The target is carbamoyl-phosphate synthase subunit L, from bacteria.

Target sequence: MLEQMIKAVAKKLIAQEYPHVKLPAVVYATVSKAAQLGETFELEELVIHNDETGSSYKGHITAHWNEYTLTVVDRFGNVDETFPALPGVRSKAQYKAGAVVAVALAYGDSPAIIGEVQL

Starting nanobody, numbered sequentially along the chain: EVQLLESGGGLVQPGGSLRLSCAASGRTFGVLDFGWFRQAPGKGREFVATIRARGGTTYYGDSVKGRFTISRDNSKNTAYLQMNSLRAEDTAVYYCAATYELDGDPDDEGNYDYWGQGTQVTVSS

Modelled complex:
């Protein structure tokens, strides 16, 4: 009872006095799970030129989307307990489990991976 | 790629104590969940204990509850299993296991992605 009332008042106070804490932020996270999706995308058209014949060929690079579960961490790489795990984060980039990434958090949108970082 | 190295096994008399260590290398230790499993001769692998990074929550197998304590020290990249009141039935190879953000039952060995090579614990008169 009292603990839940204190939490409710704290949440209301934070939303009223410190609205910026719910604004977009960048956090660090460890990639906890990684899965390649079946969905693909084309990176770019390639032009391959044969200097001996003068011929040129056009090709494509096709790659897969990926889905990640992220664990938000503090600057020491320990779990930041204020955040739940972030499942279902999609990205075109490849990351291995254990990699540390910078993550944009905004307005209840799906988290977006900015890139890999070193802590 | 996380590599796990167990140590601290050995021979001990019934009623004695041992402390196993599991040193993790590679990626950041502070987000790994650690488990201990054991395999006695001629038996399948049995769940012993798990400690989560998130909240430090611990789980124990029924046969070791009250006697064994799992802990972690993120500054040393090490998880520990303190084994007290050892019995002959605790004789086994003990394996450290780990995964990022354990999803599912802690007692299911299939939920752990990384495994050590094991350390022998023998409880004998």
């Amino acid at each position: 009872m009292l603990e839940q009332m204190i939490k409710a008042v704290a949440k209301k106070l934070i939303a009223q006095e410190y609205p910026h804490v719910k604004l977009p932020a960048v956090v660090y996270a460890t990639v906890s799970k990684a899965a390649q999706l079946g969905e693909t995308f084309e990176l770019e058209e390639l032009v391959i030129h044969n200097d001996e014949t003068g011929s040129s060929y056009k090709g494509h690079i096709t790659a897969h989307w990926n889905e990640y579960t992220l664990t938000v961490v503090d600057r020491f790489g320990n779990v930041d307990e204020t955040f739940p795990a972030l499942p279902g984060v999609r990205s075109k980039a490849q990351y291995k489990a254990g990699a540390v990434v910078a993550v944009a958090l905004a307005y209840g949108d799906s988290p977006a991976i900015i890139g890999e970082v070193q802590l | 790629e996380v590599q796990l190295l167990e140590s601290g096994g050995g021979l001990v008399q019934p009623g004695g104590s041992l402390r196993l260590s599991c040193a993790a290398s590679g990626r950041t230790f502070g987000v790994l969940d650690f488990g201990w499993f054991r395999q006695a001769p001629g038996k399948g692998r049995e769940f012993v204990a798990t400690i989560r990074a998130r909240g430090g929550t611990t789980y124990y197998g029924d046969s070791v509850k009250g006697r064994f304590t799992i802990s972690r020290d993120n500054s040393k990249n090490t998880a520990y299993l303190q084994m007290n009141s050892l019995r002959a039935e605790d004789t086994a190879v003990y394996y450290c296991a780990a995964t990022y953000e354990l999803d599912g039952d802690p007692d299911d060995e299939g939920n752990y992605d990384y495994w050590g090579q094991g350390t022998q614990v023998t409880v004998s008169s």

Every structure and effect described here comes from computational prediction, not measurement.

## Position 100

We begin in the binder's CDR3 with Tyr100 to Met. The tyrosine rests against the target's Thr30, Ser32, Ala97 and Gly98. Once this mutation is made, the predicted interaction is strengthened, and this design becomes our baseline.

Methionine keeps the contacts with Ser32 and Gly98, and both it and neighboring Glu101 gain backbone hydrogen bonds to target Lys33. A slimmer, flexible side chain may let the loop settle against that strand.

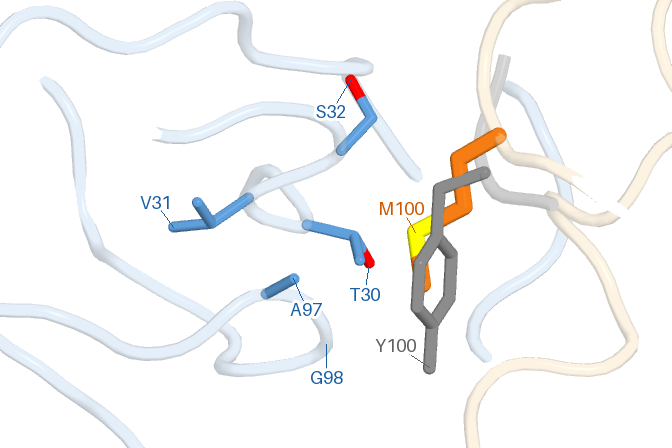
Tyr100 to Met near target Thr30, Ser32, Ala97 and Gly98, with the old side chain gray, the new one orange and target residues blue. Each close-up shows one of several predicted models, with close polar atoms joined by dashes; some don't hold up in repeat predictions, and the text doesn't count them.

## Position 55

Next comes Gly55 to Gln in CDR2, where the glycine backbone hydrogen-bonds to target Glu81. Placed in the baseline, this mutation shifts predicted binding sharply for the worse. No reliable bound arrangement emerges, so we can only suspect that this loop, as it stands, accommodates a side chain poorly.

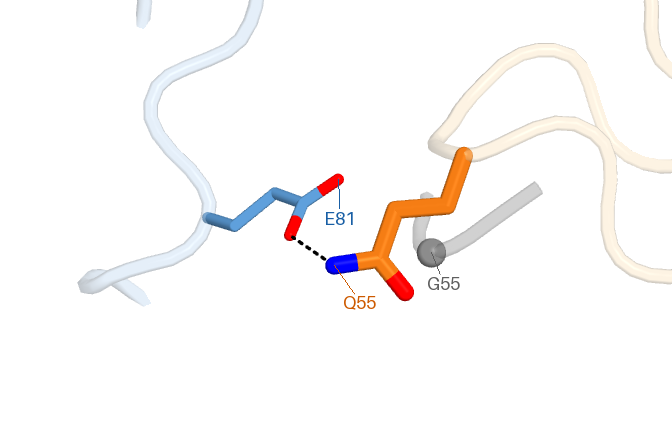
Gly55 to Gln beside target Glu81.

## Positions 27 and 54

Now we pair Arg27 to Tyr with Arg54 to Ile. Arg27, in CDR1, hydrogen-bonds to target Gln118. Arg54, in CDR2, lies against target Val79 and bonds to the Phe83 backbone. Relative to the baseline, the pair is predicted to strongly disfavor complex formation.

The binder's placement becomes uncertain. Isoleucine cannot supply arginine's side-chain hydrogen bond, but either mutation could be responsible.

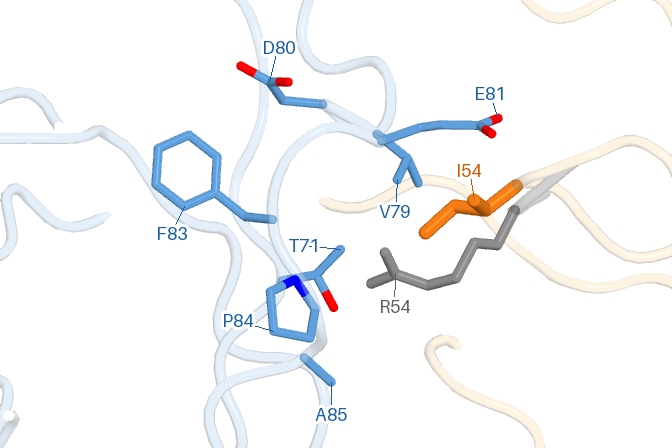
Arg54 to Ile, laid onto the baseline pose, near target Val79, Phe83 and Pro84.

## Positions 31 and 54

Two changes are made to the binder: Val31 to Thr and Arg54 to Gln. Val31, in CDR1, nestles among target Thr30, Thr71 and Val79, while Arg54 reaches Val79 and Phe83. The outcome for predicted binding is a steep decline.

There is no dependable structure to inspect. Threonine may be too polar for valine's place, or glutamine too short for arginine's.

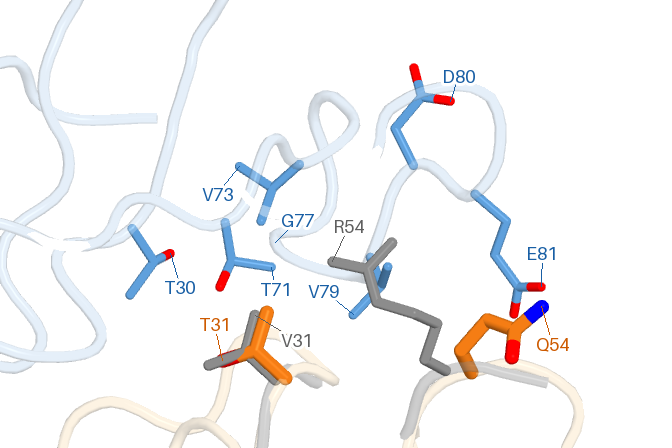
Val31 to Thr and Arg54 to Gln, overlaid on the baseline, near target Thr30, Thr71 and Val79.

## Positions 30 and 54

Here Gly30 to Ser accompanies Arg54 to Asn. Gly30, in CDR1, grazes target Gly77, Asn78 and Val79, along the loop that Arg54 also grips. Once both mutations are made, the modelled interaction is badly undermined.

New contacts cannot be assigned. Losing arginine's reach is again plausible, though serine could also crowd the target loop.

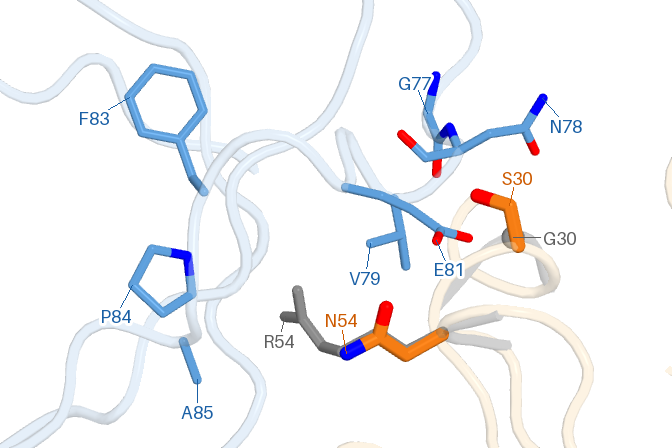
Gly30 to Ser and Arg54 to Asn, overlaid on the baseline, near target Asn78, Val79 and Phe83.

## Position 53

What about Ala53 to Tyr? This CDR2 alanine only brushes target Val79 and Glu81. Introduced into the baseline, tyrosine moves predicted binding far in the unfavorable direction. The complex is left poorly defined, perhaps because there is no room for a ring.

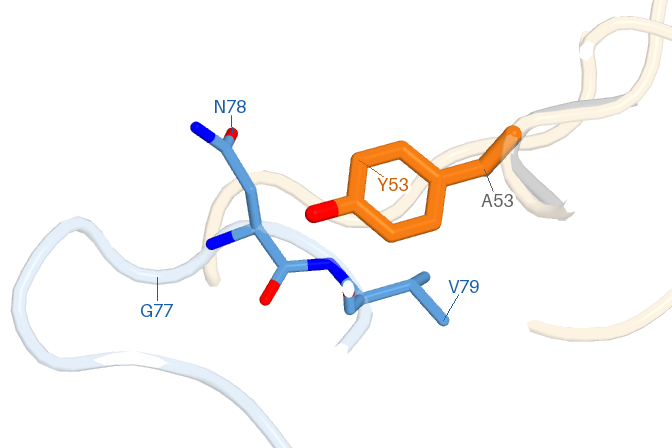
Ala53 to Tyr, overlaid on the baseline, near target Gly77, Asn78 and Val79.

## Positions 30 and 100

This design combines Gly30 to Phe with Met100 to Tyr. The glycine skims the target loop around Asn78, and the methionine engages target Ser32, Lys33 and Gly98. Compared with the baseline, the combination seems to make complex formation much less favorable in the prediction.

No trustworthy pose results. Restoring tyrosine undoes our earlier gain, and phenylalanine may add crowding.

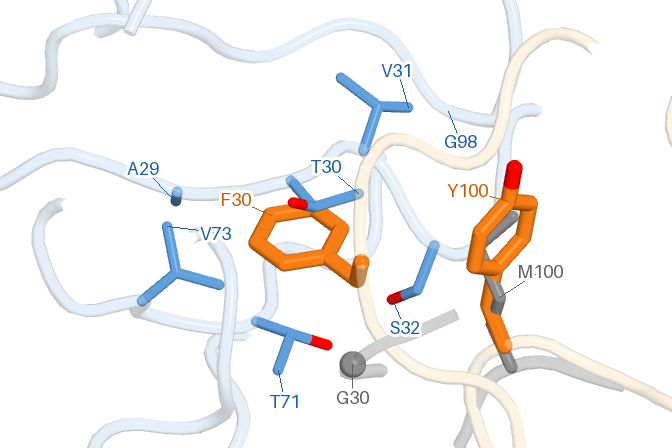
Gly30 to Phe and Met100 to Tyr, overlaid on the baseline, near target Thr30, Ser32, Val73 and Gly98.

## Position 27

We make one change, Arg27 to Tyr, replacing the side chain that bonds to target Gln118. The computed outcome is a large decline in binding, with no settled placement.

So this mutation is damaging even with Arg54 intact. The lost hydrogen bond or positive charge may be why.

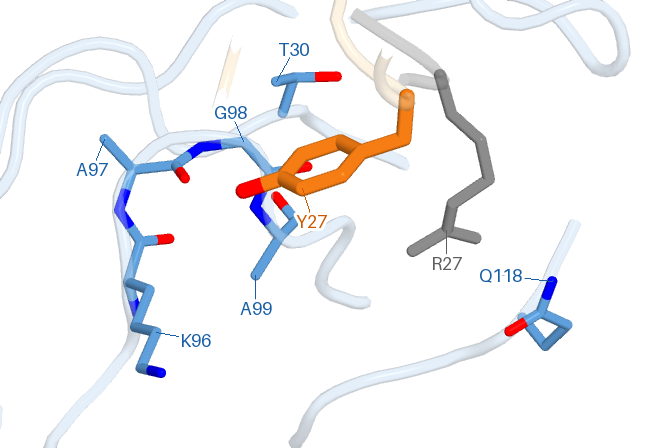
Arg27 to Tyr, overlaid on the baseline, near target Lys96, Ala97 and Gln118.

## Position 55 again

Gly55 to Asp puts an acid where the binder's backbone bonds to target Glu81. Once it is made, the predicted interaction is greatly weakened, and the docking is unclear. Repulsion from Glu81 could contribute, but neutral glutamine also fares badly in this baseline, so loop shape may matter too.

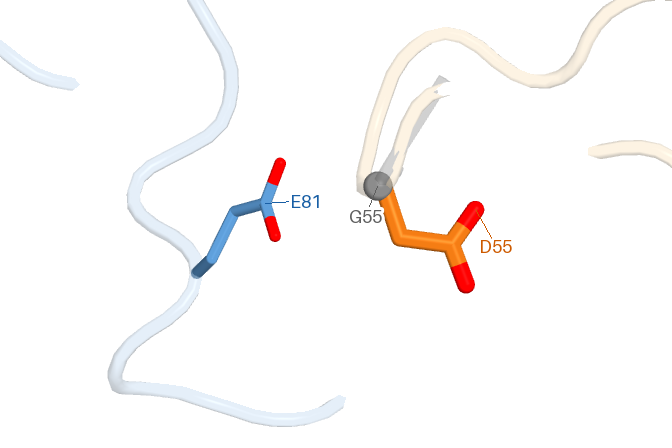
Gly55 to Asp, overlaid on the baseline, beside target Glu81.

## Positions 55 and 114

Now take Gly55 to Phe with Tyr114 to Phe. Gly55 bonds to target Glu81, while Tyr114, in CDR3, lightly touches target Ala97. Placed in the baseline, they shift expected binding very unfavorably.

The geometry is unreliable. Earlier designs cast suspicion on position 55, but these two mutations are not tested separately.

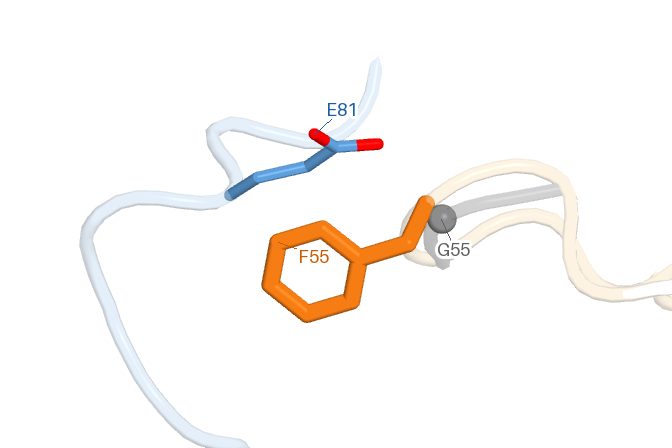
Gly55 to Phe beside target Glu81.

## Positions 34 and 55

Phe34 to Val arrives together with Gly55 to Gln. Phe34, in CDR1, has no consistent target contact, and Gly55 has its backbone bond to target Glu81. Relative to the baseline, the pair is predicted to favor complex formation, and both join Met100 in the new baseline.

Gln55 keeps that backbone bond, and Val34 makes no lasting contact either. Elsewhere, binder Gly30 now bonds backbone to backbone with target Val79. Remember that Gln55 alone is very unfavorable, so Val34 makes the difference in its presence. The contacts don't explain how, though a smaller residue might let the loops rearrange. Val34 alone is untested.

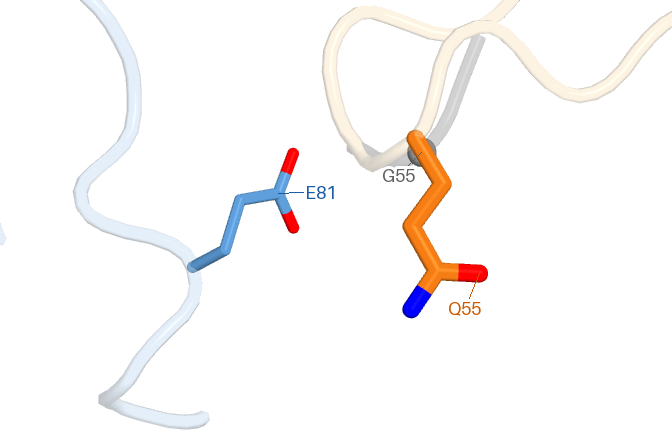
Gly55 to Gln next to target Glu81.

## Positions 28 and 30

We change CDR1 twice: Thr28 to Ser and Gly30 to Tyr. Thr28 leans on target Gly98, and Gly30 has its backbone bond with target Val79. The result is a major fall in predicted binding.

No clear binding mode survives. A ring may obstruct the close backbone approach, or threonine's methyl group may be missed.

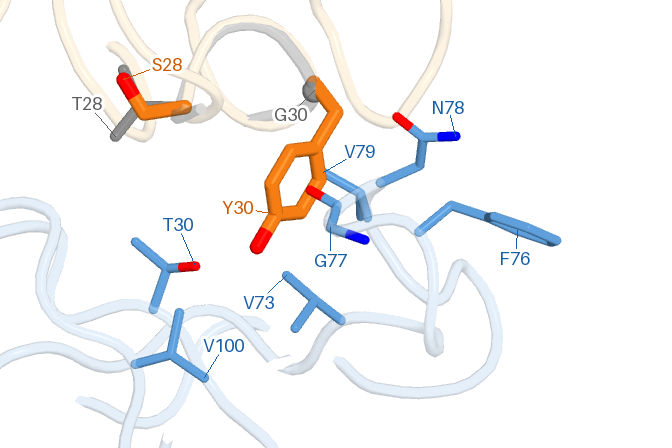
Thr28 to Ser and Gly30 to Tyr, overlaid on the baseline, near target Gly77, Asn78 and Val79.

## Position 114

Tyr114 to His alters a residue in only glancing contact with target Ala97. Once it is made, the predicted interaction is preserved at about the baseline level. Histidine finds no steady partner, suggesting a peripheral position, and the baseline keeps tyrosine.

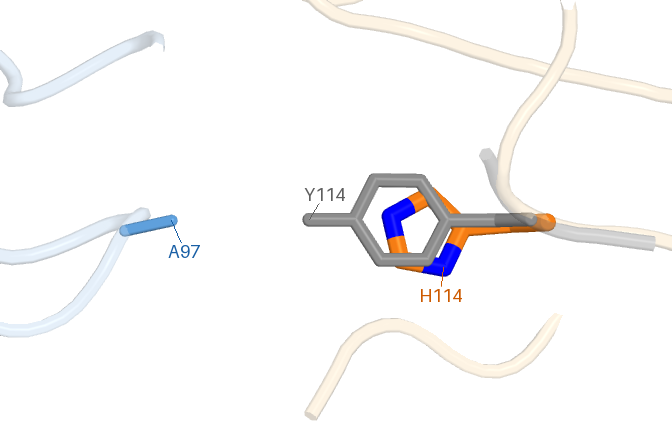
Tyr114 to His beside target Ala97.

## Positions 30 and 100 again

Gly30 to Phe and Met100 to Tyr return, now alongside Val34 and Gln55. Here Gly30 bonds to target Val79, and Met100 contacts target Ser32 and Lys33. Placed in this baseline, the pair pushes modelled binding sharply downward.

Again there is no credible pose. Bulky rings probably fit poorly at one or both sites.

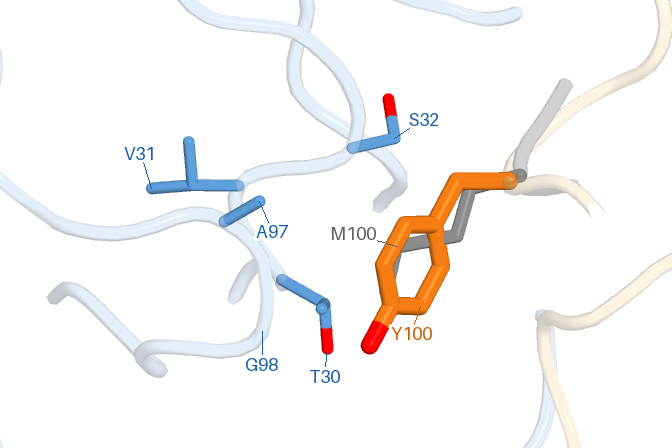
Met100 to Tyr, overlaid on the baseline, near target Thr30, Ser32 and Gly98.

## Position 54

Consider Arg54 to Lys. The arginine lies across target Val79 and Pro84 and bonds to the Phe83 backbone. Relative to the baseline, lysine is predicted to heavily disfavor complex formation.

It retains only the Val79 contact. Binder Glu101 also loses its packing against target Ser32 and Thr71 and its backbone bond to Lys33. Positive charge appears insufficient: arginine's flat, hydrogen-bonding guanidinium group may help orient the whole binder.

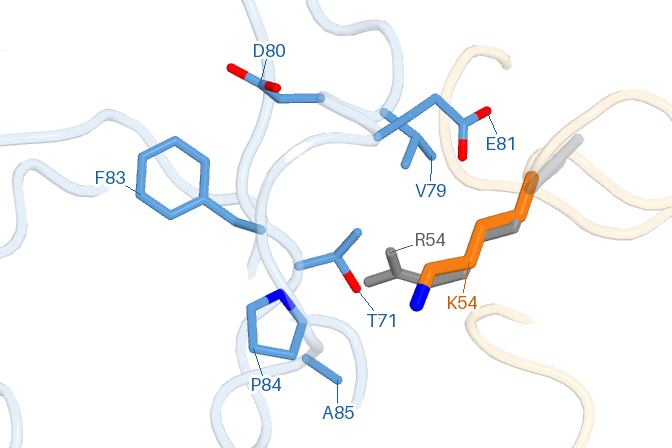
Arg54 to Lys near target Val79, Phe83 and Pro84.

## What this target wants

The best design carries Phe34 to Val, Gly55 to Gln and Tyr100 to Met. Its predicted binding is far better than the starting nanobody's, with moderate confidence in the interface.

Final sequence: EVQLLESGGGLVQPGGSLRLSCAASGRTFGVLDVGWFRQAPGKGREFVATIRARQGTTYYGDSVKGRFTISRDNSKNTAYLQMNSLRAEDTAVYYCAATMELDGDPDDEGNYDYWGQGTQVTVSS

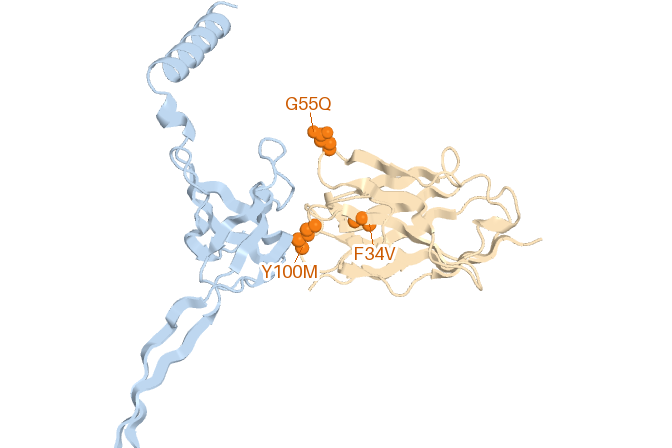
The final complex, with the target pale blue, the binder pale orange and the mutated side chains as orange spheres.

The predictions favor a binder that holds two neighboring surfaces. Along the target loop from Asn78 to Pro84, they favor Arg54 for packing and hydrogen bonding, with small residues at binder positions 30 and 53. Framework Asn74 bonds to target Asn78, and the Gln55 backbone to Glu81, although that glutamine is favored only alongside Val34.

On the target's strands, they favor flexible Met100 over tyrosine, with binder Glu101 bonding to Lys33 and Thr71. The binder's Thr28 and Val31 supply compact packing, and Arg27 is worth keeping over tyrosine, while position 114 tolerates histidine. The predictions argue against aromatic rings at positions 30 and 53, and against replacing Arg54, even with lysine.